The target is a transporter substrate-binding domain-containing protein from the Telluria group.

Target sequence: MQLVTASLPPFSFEEDGVPRGIAVDLVKEAFGRLKVPISITFLPMTRAQTMMASGAADGVFPLAYKEERLSYVSYPREKLVEDAISFFVRQDSDIRYDGDITRLAQYTFGVERGAVYGPNFTQALLSGQIKRTDEAATQAQNVAKLVGRRFDIAVGPRLVMQYSAEVSGHGNAVKELKPAVDLGLVAFLGFSRLKGHSNLIVRYDKVMQEMRKDGTYDRILRNYTRR

Starting nanobody, numbered sequentially along the chain: EVQLVESGGGVVQPGGSLRLSCAASGFPFGDATLYWYRQAAGIERELIASIKFGGFTKYVDSVKGRFTISRDNSENTMYLQMNSLRAEDTGLYYCAARTDYGWLKEDIDYWGQGTLVTVSS

Folding the sequences together gives this model.
């Protein structure tokens, strides 16, 4: 099967030309158990979805559910990957957070332009509970601004922010505030609707459930969260 | 800064032709899906044509066979060739672009300001 993905570390990326990441490793394991040969190609996500819609690709990942995508995507029941939205501060920060965003109203929040945040952070912006934001083009820039004291709180996807800090040499310079702001940012392996994958999707869902039950899913996740 | 700037609008007789251009900057044009919308007075904008990065085009029935959407990725420009124009084609024509990230970023829509096309005798 020809699968297509985009660069979104730590979920999918290339390391010395080799596909890596949480999502990549989960897909490789699942299709290894299914005994179905795969190839994984990296393209911009708009291109990947166009290839799937034309039948040039069999699947695209990681892909969030959207109703408008049902015209060309068959979604499995099992999610592939998930992330949370969290606040991040410098390691030496004494900022306290107990889940009440209003206690942080005085701060400027570092954000990535166009990021998905989930309902709690989004509602805090719309209601005026969060009064000031500072946009960065990337999460790596967002982390750098936090470390450089442009603001005291950054917000973003937990695993993306942790990875961005690690690879930029700032892994020990920042910490996550608990609890998470939002949970349940999920994505899937989307299957081409043109190819009639219904039996394979049922088998894939069973394999994903097995991988969760036998600890393989968590082991793969831990490979990217302990560095 | 993202910019989409339409040009080529004007007044034309029924049966005439116009070519609209949309010059784009500030986003990855080659990876975006591009759109033409039109808006007649007092109604909502309607999608009339789209073109994906691979060159796949779609049209609404009312313009199919008369209008042609195209793109030049080397010039970051989209075009709409409009032939056999009718009075009902009168309106503001907007270019738009959409970058689809799939997960963790919103699909981002960019809009131009519009160019006026008037079809009258």
């Amino acid at each position: 099967m020809q699968l297509v993905t985009a660069s979104l570390p730590p979920f999918s990326f290339e390391e010395d030309g080799v596909p890596r990441g949480i999502a990549v490793d989960l897909v490789k394991e699942a299709f290894g158990r299914l005994k179905v040969p795969i190839s994984i190609t990296f393209l911009p996500m708009t291109r990947a979805q166009t290839m799937m819609a034309s039948g040039a690709a069999d699947g695209v990942f990681p892909l969030a559910y959207k109703e408008e995508r049902l015209s060309y995507v068959s979604y499995p029941r099992e999610k592939l990957v998930e992330d949370a939205i969290s606040f991040f501060v410098r390691q030496d920060s004494d900022i306290r957070y107990d889940g009440d965003i209003t206690r942080l109203a005085q701060y400027t929040f570092g954000v990535e332009r166009g990021a998905v945040y989930g309902p709690n952070f989004t509602q805090a912006l719309l209601s005026g509970q969060i009064k000031r934001t500072d946009e960065a083009a990337t999460q790596a820039q967002n982390v750098a601004k936090l470390v450089g004291r442009r603001f005291d709180i950054a917000v973003g996807p937990r695993l993306v922010m942790q990875y961005s800090a690690e690879v930029s040499g700032h892994g020990n310079a920042v910490k996550e505030l608990k609890p998470a702001v939002d949970l349940g940012l999920v994505a899937f392996l989307g299957f081409s609707r043109l190819k009639g994958h219904s039996n394979l999707i049922v088998r894939y869902d069973k394999v994903m459930q097995e991988m969760r039950k036998d600890g393989t899913y968590d082991r793969i996740l831990r490979n990217y969260t302990r560095r | 800064e993202v910019q989409l700037v339409e040009s080529g609008g004007g007044v034309v007789q029924p049966g005439g032709s116009l070519r609209l251009s949309c010059a784009a900057s500030g986003f990855p044009f080659g990876d975006a899906t591009l759109y033409w919308y039109r808006q007649a007075a007092g109604i909502e904008r309607e999608l009339i044509a789209s073109i994906k990065f691979g060159g796949f085009t779609k049209y609404v029935d009312s313009v199919k066979g008369r209008f042609t959407i195209s793109r030049d990725n080397s010039e970051n420009t989209m075009y709409l060739q409009m032939n056999s124009l009718r009075a009902e084609d009168t309106g503001l024509y907007y270019c738009a672009a959409r970058t689809d990230y799939g997960w963790l970023k919103e699909d981002i829509d960019y809009w131009g300001q519009g160019t006026l096309v008037t079809v009258s005798s």

All structures and binding outcomes here are computed predictions, and experiments might show something different.

## Mutant 1: Leu104Val and Glu106Ala

In the binder's CDR3 loop, Leu104 rests against target Leu8, Pro157 and Leu185, and its backbone hydrogen-bonds to that of Val116. Binder Glu106 touches target Val116 and bonds backbone to backbone with Gly114. Would Leu104Val with Glu106Ala improve predicted binding?

No, it is a setback, and the starting design remains the incumbent, our best so far. The mutant cannot be placed reliably on the target. Shorter side chains may give up useful packing, though either swap could be responsible.

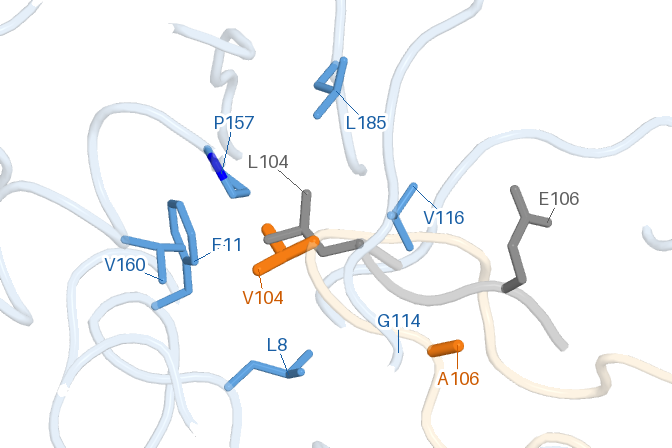
Leu104Val and Glu106Ala, with old side chains in gray, new ones in orange, and target residues including Leu8, Val116 and Leu185 in blue. Only one of the repeated predictions is pictured each time, with dashes for its possible hydrogen bonds; the text goes by what most predictions agree on, which may be fewer bonds.

## Mutant 2: Gly102Asp and Trp103Phe

Binder Gly102 hydrogen-bonds through its backbone to target Ala64 and Arg69. Binder Trp103 fills a largely hydrophobic target pocket lined by Leu8, Phe11, Pro62, Val81 to Asp83 and Leu185 to Ala187, and bonds to the Val186 backbone. Is Gly102Asp with Trp103Phe expected to strengthen binding?

No, it probably weakens it. The new contacts are uncertain, but phenylalanine is smaller than tryptophan and lacks its hydrogen-bonding ring NH, which may contribute.

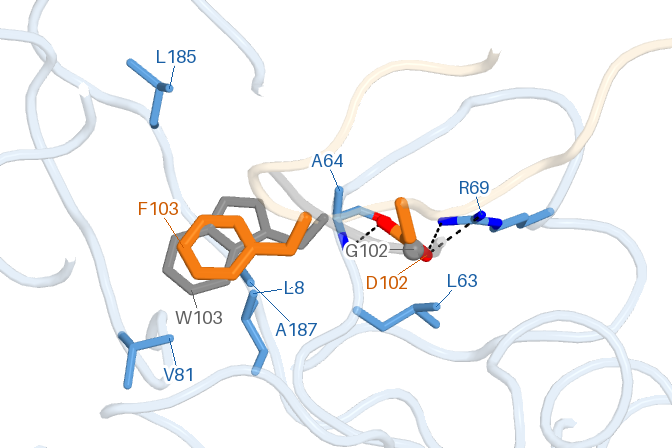
Gly102Asp and Trp103Phe near target Leu8, Ala64, Arg69 and Leu185.

## Mutant 3: Gly30Glu and Arg98Lys

Binder Gly30, in CDR1, grazes target Arg47, while Arg98, in CDR3, has no lasting contact with the target. Does Gly30Glu with Arg98Lys compromise predicted binding?

No, it roughly matches the incumbent, which stays. Glu30 forms a salt bridge with target Arg47, and Lys98 remains unengaged. Binder Lys105 loses its packing against target Gly114, perhaps offsetting the gain.

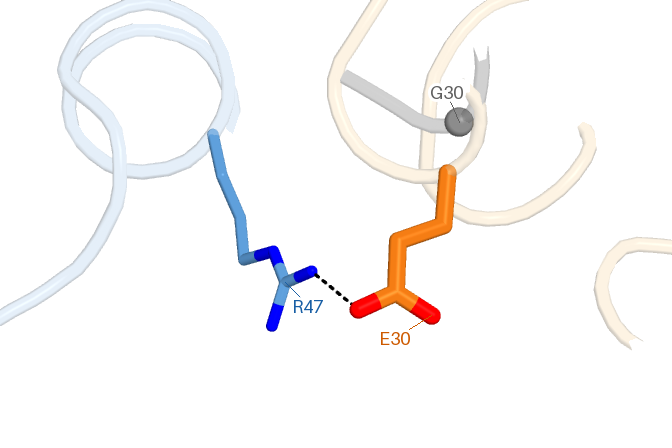
Gly30Glu beside target Arg47.

## Mutant 4: Trp103Phe and Leu104Phe

Binder Trp103 occupies the pocket, and its neighbour Leu104 shares target Leu8 and Leu185 with it. Judge the mutant carrying Trp103Phe and Leu104Phe: does modelled binding drop?

Yes, it drops, and no dependable bound structure emerges. Both positions remain hydrophobic, which suggests that this surface needs a particular shape or the tryptophan's hydrogen bond as well.

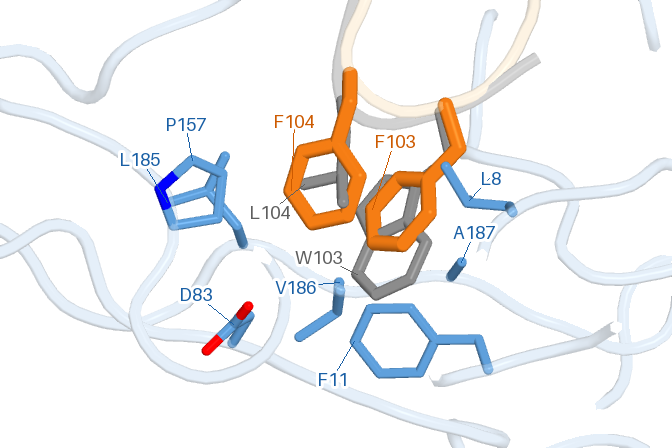
Trp103Phe and Leu104Phe among target Leu8, Phe11, Pro157 and Val186.

## Mutant 5: Trp103Ser and Asp107Gly

Further along CDR3 from the pocket-filling Trp103, Asp107 forms a salt bridge with target Lys66 but lies near the like charge of target Glu68. Would Trp103Ser with Asp107Gly give us a better predicted binder?

No, it is a step back, with the binding geometry unresolved. Serine would leave most of the pocket empty, and glycine would remove the salt bridge along with any repulsion.

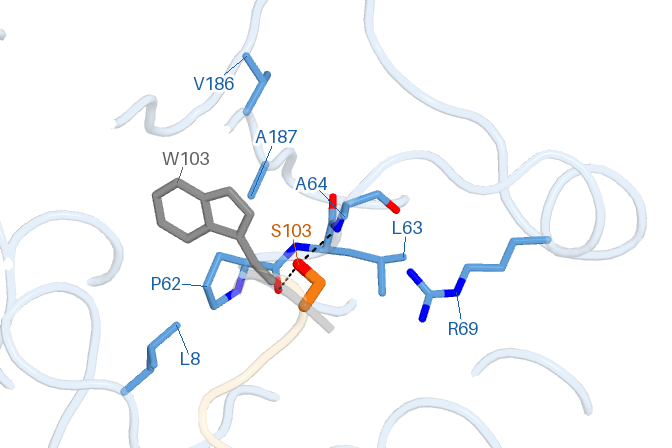
Trp103Ser with target Leu8, Pro62, Val186 and Ala187.

## Mutant 6: Phe53Val and Leu104Tyr

Binder Phe53, in CDR2, lies against Arg47 and Thr50 on a target helix, while binder Leu104 meets the hydrophobic patch around target Pro157. Is Phe53Val with Leu104Tyr likely to strengthen computed binding?

No, it probably weakens it. With no trustworthy placement, we can only infer that valine covers less of the helix or that tyrosine crowds the patch.

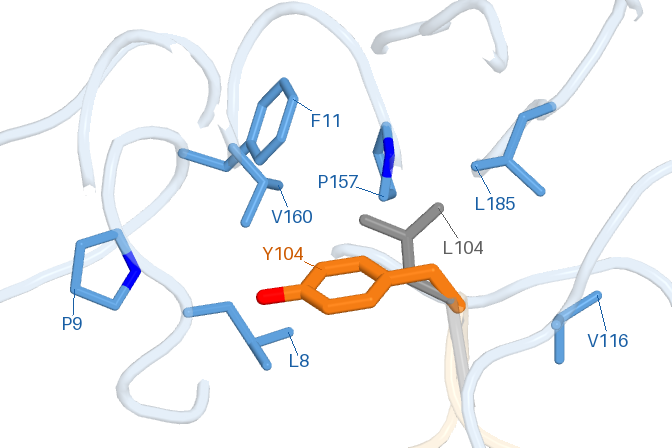
Leu104Tyr near target Leu8, Val116, Pro157 and Leu185.

## Mutant 7: Gly102Tyr and Leu104Asn

Flanking the binder's tryptophan, Gly102 bonds to target Ala64 and Arg69, and Leu104 covers target Leu8, Pro157 and Leu185. Does Gly102Tyr with Leu104Asn compromise predicted binding?

Yes, it does, and the model cannot settle on how the mutant sits. Tyrosine may be awkward where the backbones approach closely, and polar asparagine seems a poor partner for a nonpolar patch.

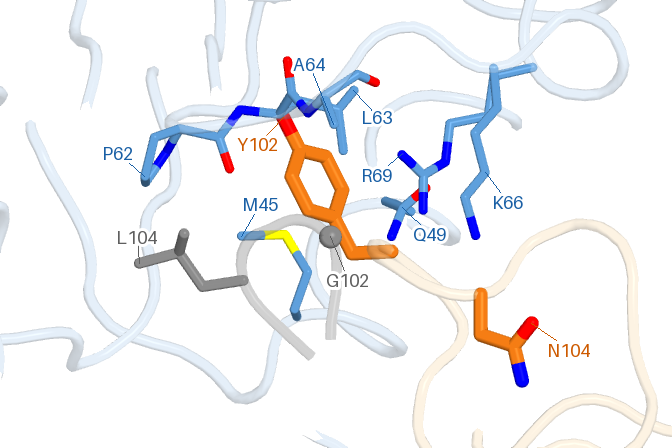
Gly102Tyr and Leu104Asn, with the mutant laid onto the incumbent's pose, near target Pro62, Ala64 and Arg69.

## Mutant 8: Lys52Asn and Gly102Glu

Binder Lys52, in CDR2, only brushes target Thr50, whereas Gly102 holds its backbone bonds to target Ala64 and Arg69. Judge Lys52Asn with Gly102Glu: does predicted binding drop?

No, it climbs, and this mutant becomes the incumbent. Asn52 lightly touches target Glu68 and Tyr72, and Glu102 finds no steady partner. The binder shifts: its Asp31 leaves target Pro44 for Thr50, its Phe53 leaves target Arg47 for Gln49, and its Asp100 loses a backbone-to-backbone bond with target Thr46. The new seating may help, but these contacts do not clearly explain the gain.

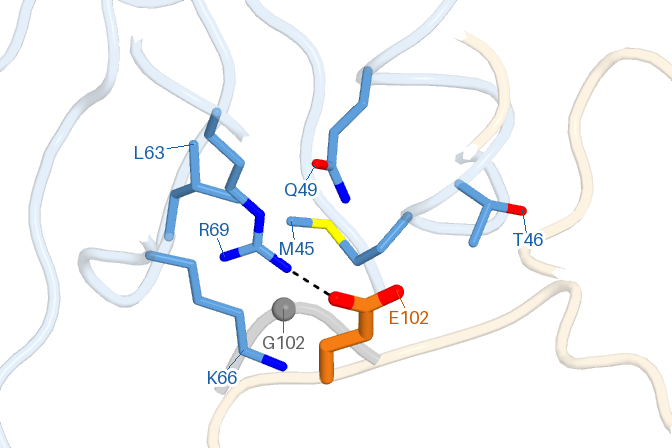
Gly102Glu near target Met45, Thr46, Lys66 and Arg69.

## Mutant 9: Phe53Leu and Tyr101Leu

Binder Phe53 now contacts target Gln49, Thr50, Ala53 and Tyr72, and Tyr101 in CDR3 leans on target Met45. Would Phe53Leu with Tyr101Leu improve on the incumbent's predicted binding?

No, it is a lateral change and is not kept. Leu53 retains target Gln49 and Tyr72, while Leu101 just skims target Arg69. Elsewhere, binder Asp31 and Asn52 gain hydrogen bonds while Phe56 loses packing, so small changes may cancel.

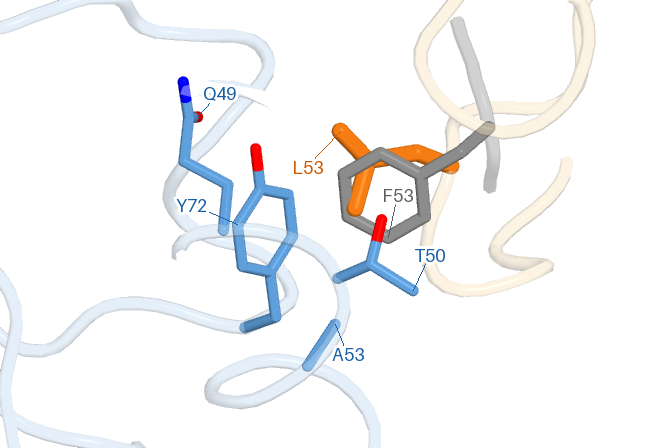
Phe53Leu with target Gln49, Thr50, Ala53 and Tyr72.

## Mutant 10: Gly30His and Lys105Phe

Binder Gly30 scarcely reaches target Thr50. Lys105, in CDR3, forms a salt bridge with target Glu112, lies against Gly114 and bonds to the Ala137 backbone. Is Gly30His with Lys105Phe expected to strengthen binding?

No, it probably weakens it greatly. No reliable complex is predicted. Phenylalanine cannot reproduce lysine's charge pairing, a plausible cause, although the histidine may also matter.

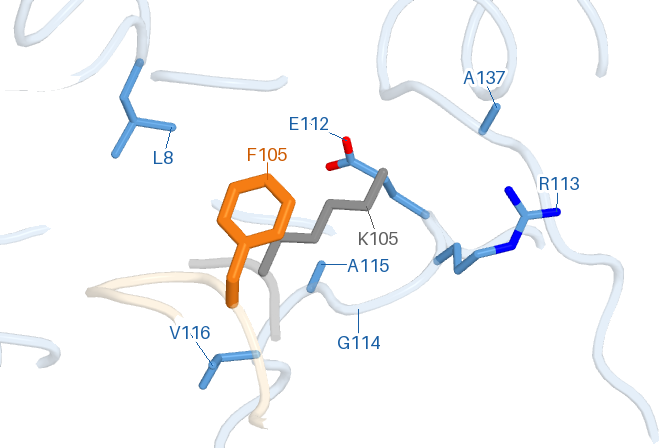
Lys105Phe near target Glu112, Gly114 and Ala137.

## Mutant 11: Thr99Leu and Glu102Gly

In CDR3, Thr99 makes a backbone hydrogen bond to target Thr46, and Glu102 has no stable contact. Does Thr99Leu with Glu102Gly compromise modelled binding?

No, it is a large improvement and gives us a new incumbent. Leu99 nestles against target Thr46, and Gly102 recovers its backbone bonds to target Ala64 and Arg69. Binder Asn52 now hydrogen-bonds to target Ser71, which binder Phe56 also contacts. Glycine probably lets the loop sit close again while leucine adds packing, but their shares cannot be separated.

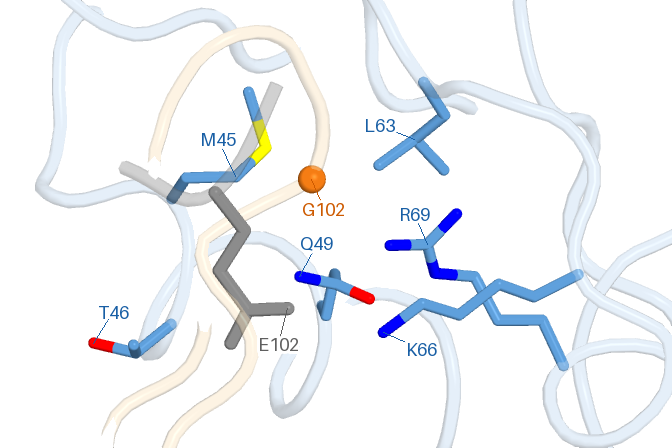
Glu102Gly near target Thr46, Leu63, Lys66 and Arg69.

## Mutant 12: Gly102Trp and Leu104Met

Binder Gly102 again bonds to target Ala64 and Arg69, while Leu104 meets target Val116, Pro157 and Leu185. Judge Gly102Trp with Leu104Met: does computed binding drop?

Yes, it drops steeply. The binder adopts a different pose, with Trp102 in the pocket that Trp103 had filled and Met104 against target Leu8. Filling the pocket from the neighbouring position apparently puts the loop out of register.

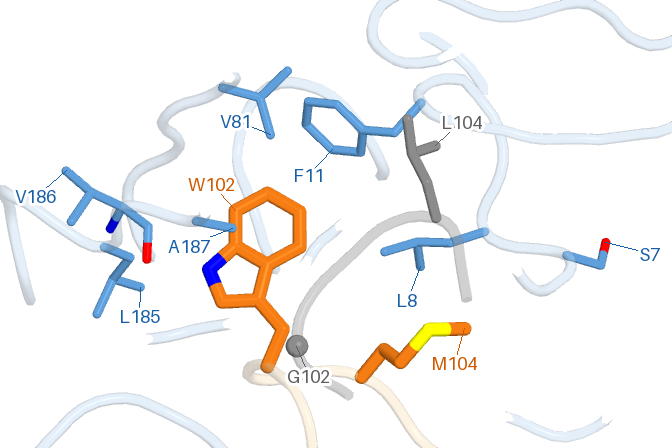
Gly102Trp and Leu104Met, with the old binder laid onto the new pose, near target Leu8, Phe11 and Val186.

## Mutant 13: Gly30Glu and Phe53Leu

Binder Gly30 makes only glancing contact with target Thr50, and Phe53 spans target Gln49, Thr50, Ala53 and Tyr72. Would Gly30Glu with Phe53Leu improve predicted binding?

Yes, and this mutant takes over as the incumbent. Glu30 lies along target Arg47 and forms a salt bridge, Leu53 keeps target Gln49 and Tyr72, and binder Trp103 regains its bond to the target's Val186 backbone. These polar links may explain the gain. Each swap appeared earlier in a neutral mutant, so their value seems to depend on the surrounding sequence.

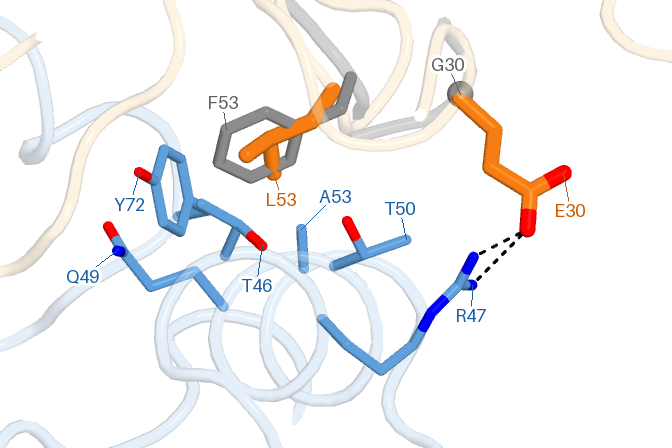
Gly30Glu and Phe53Leu with target Arg47, Gln49, Thr50 and Tyr72.

## Mutant 14: Gly102Asp and Trp103Gln

Binder Gly102 and Trp103 both contact target Ala64, with the tryptophan reaching into the pocket. Is Gly102Asp with Trp103Gln likely to strengthen modelled binding?

No, it probably weakens it severely, and the mutant's position is uncertain. Glutamine can donate a hydrogen bond but lacks a broad aromatic face, and aspartate may disturb the close backbone approach.

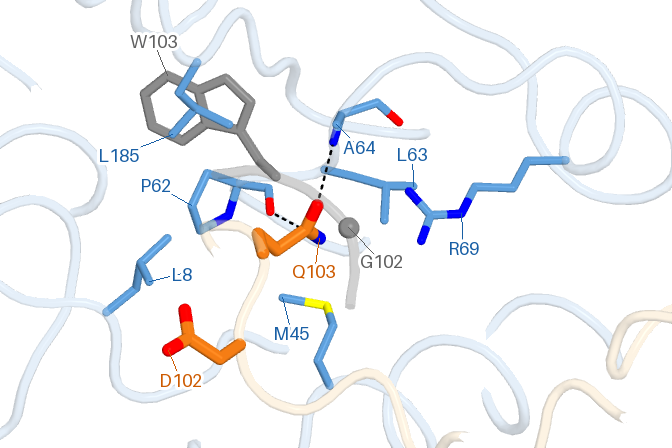
Gly102Asp and Trp103Gln near target Leu8, Pro62, Ala64 and Arg69.

## Mutant 15: Phe29Leu and Tyr101Leu

Binder Phe29, in CDR1, has no persistent target contact, and Tyr101 now rests on target Thr46. Does Phe29Leu with Tyr101Leu compromise predicted binding?

No, it comes out about level, and the incumbent stays. Leu29 is likewise unengaged, and Leu101 grazes target Met45 and Thr46. Binder Glu30 gains a backbone bond to target Thr50, and Lys105 a salt bridge with target Glu112. Either these compensate or the lost rings contribute little.

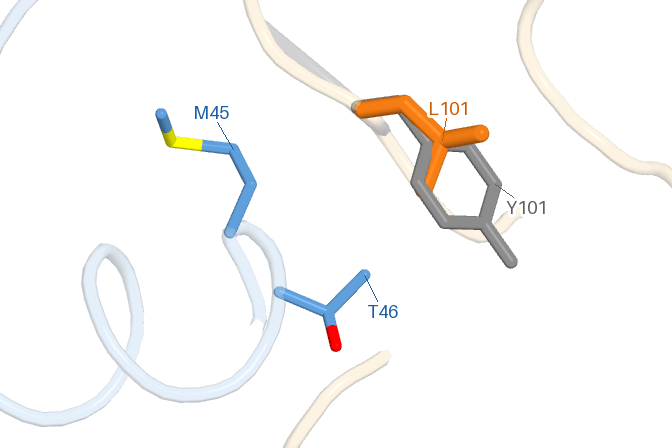
Tyr101Leu beside target Met45 and Thr46.

## Mutant 16: Gly54Leu and Trp103Met

Binder Gly54, in CDR2, faintly contacts target Ala53, while Trp103 fills the pocket and bonds to target Val186. Judge Gly54Leu with Trp103Met: does predicted binding drop?

Yes, it drops sharply, leaving no convincing bound arrangement. Flexible methionine probably cannot replace the flat indole ring, though leucine might also strain CDR2.

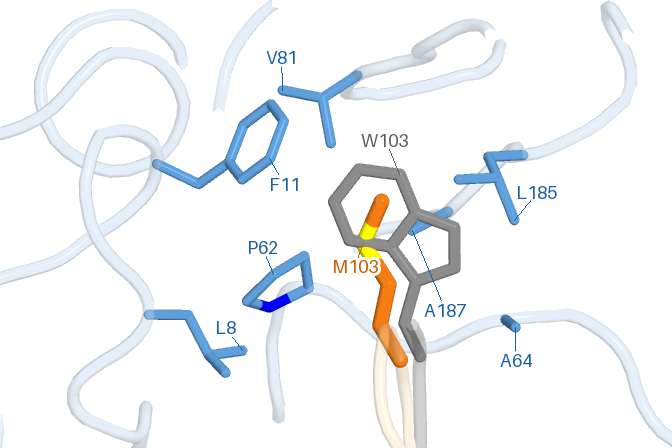
Trp103Met among target Leu8, Phe11, Pro62 and Leu185.

## What the predictions favor

The best design overall is mutant 13, predicted to bind far better than the start. It carries Gly30Glu, Lys52Asn, Phe53Leu and Thr99Leu.

Final sequence: EVQLVESGGGVVQPGGSLRLSCAASGFPFEDATLYWYRQAAGIERELIASINLGGFTKYVDSVKGRFTISRDNSENTMYLQMNSLRAEDTGLYYCAARLDYGWLKEDIDYWGQGTLVTVSS

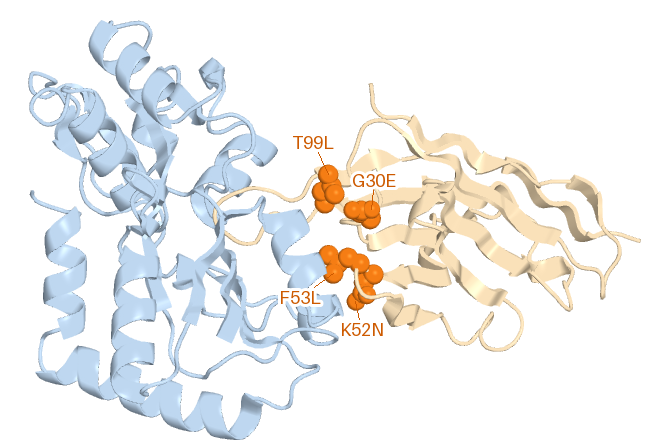
The whole final complex, with the target in pale blue, the binder in pale orange and side chains that differ from the start as orange spheres.

CDR3 carries the core of the modelled interface. The predictions favor glycine at binder position 102 for close backbone bonding, tryptophan at 103 for the pocket, and leucine at 104 for the adjoining hydrophobic patch. Around them, binder Leu99 covers target Thr46, binder Glu106 pairs with the target's Gly114 backbone, and the acidic binder residues Asp100 and Asp107 complement the positive charge of target Lys66 and Arg69.

At the edges, the favored combination has acidic residues at binder positions 30 and 31 facing target Arg47, a small polar asparagine at 52 for target Ser71, and leucine at 53 against target Gln49 and Tyr72. Binder positions 29 and 101 appear to tolerate leucine.

The predictions discourage replacing binder Trp103 or Leu104, since every mutant that does so fares worse. They also argue for caution with bulky rings at 102 or in place of Lys105. Because all the swaps come in pairs, each single-position preference remains an inference.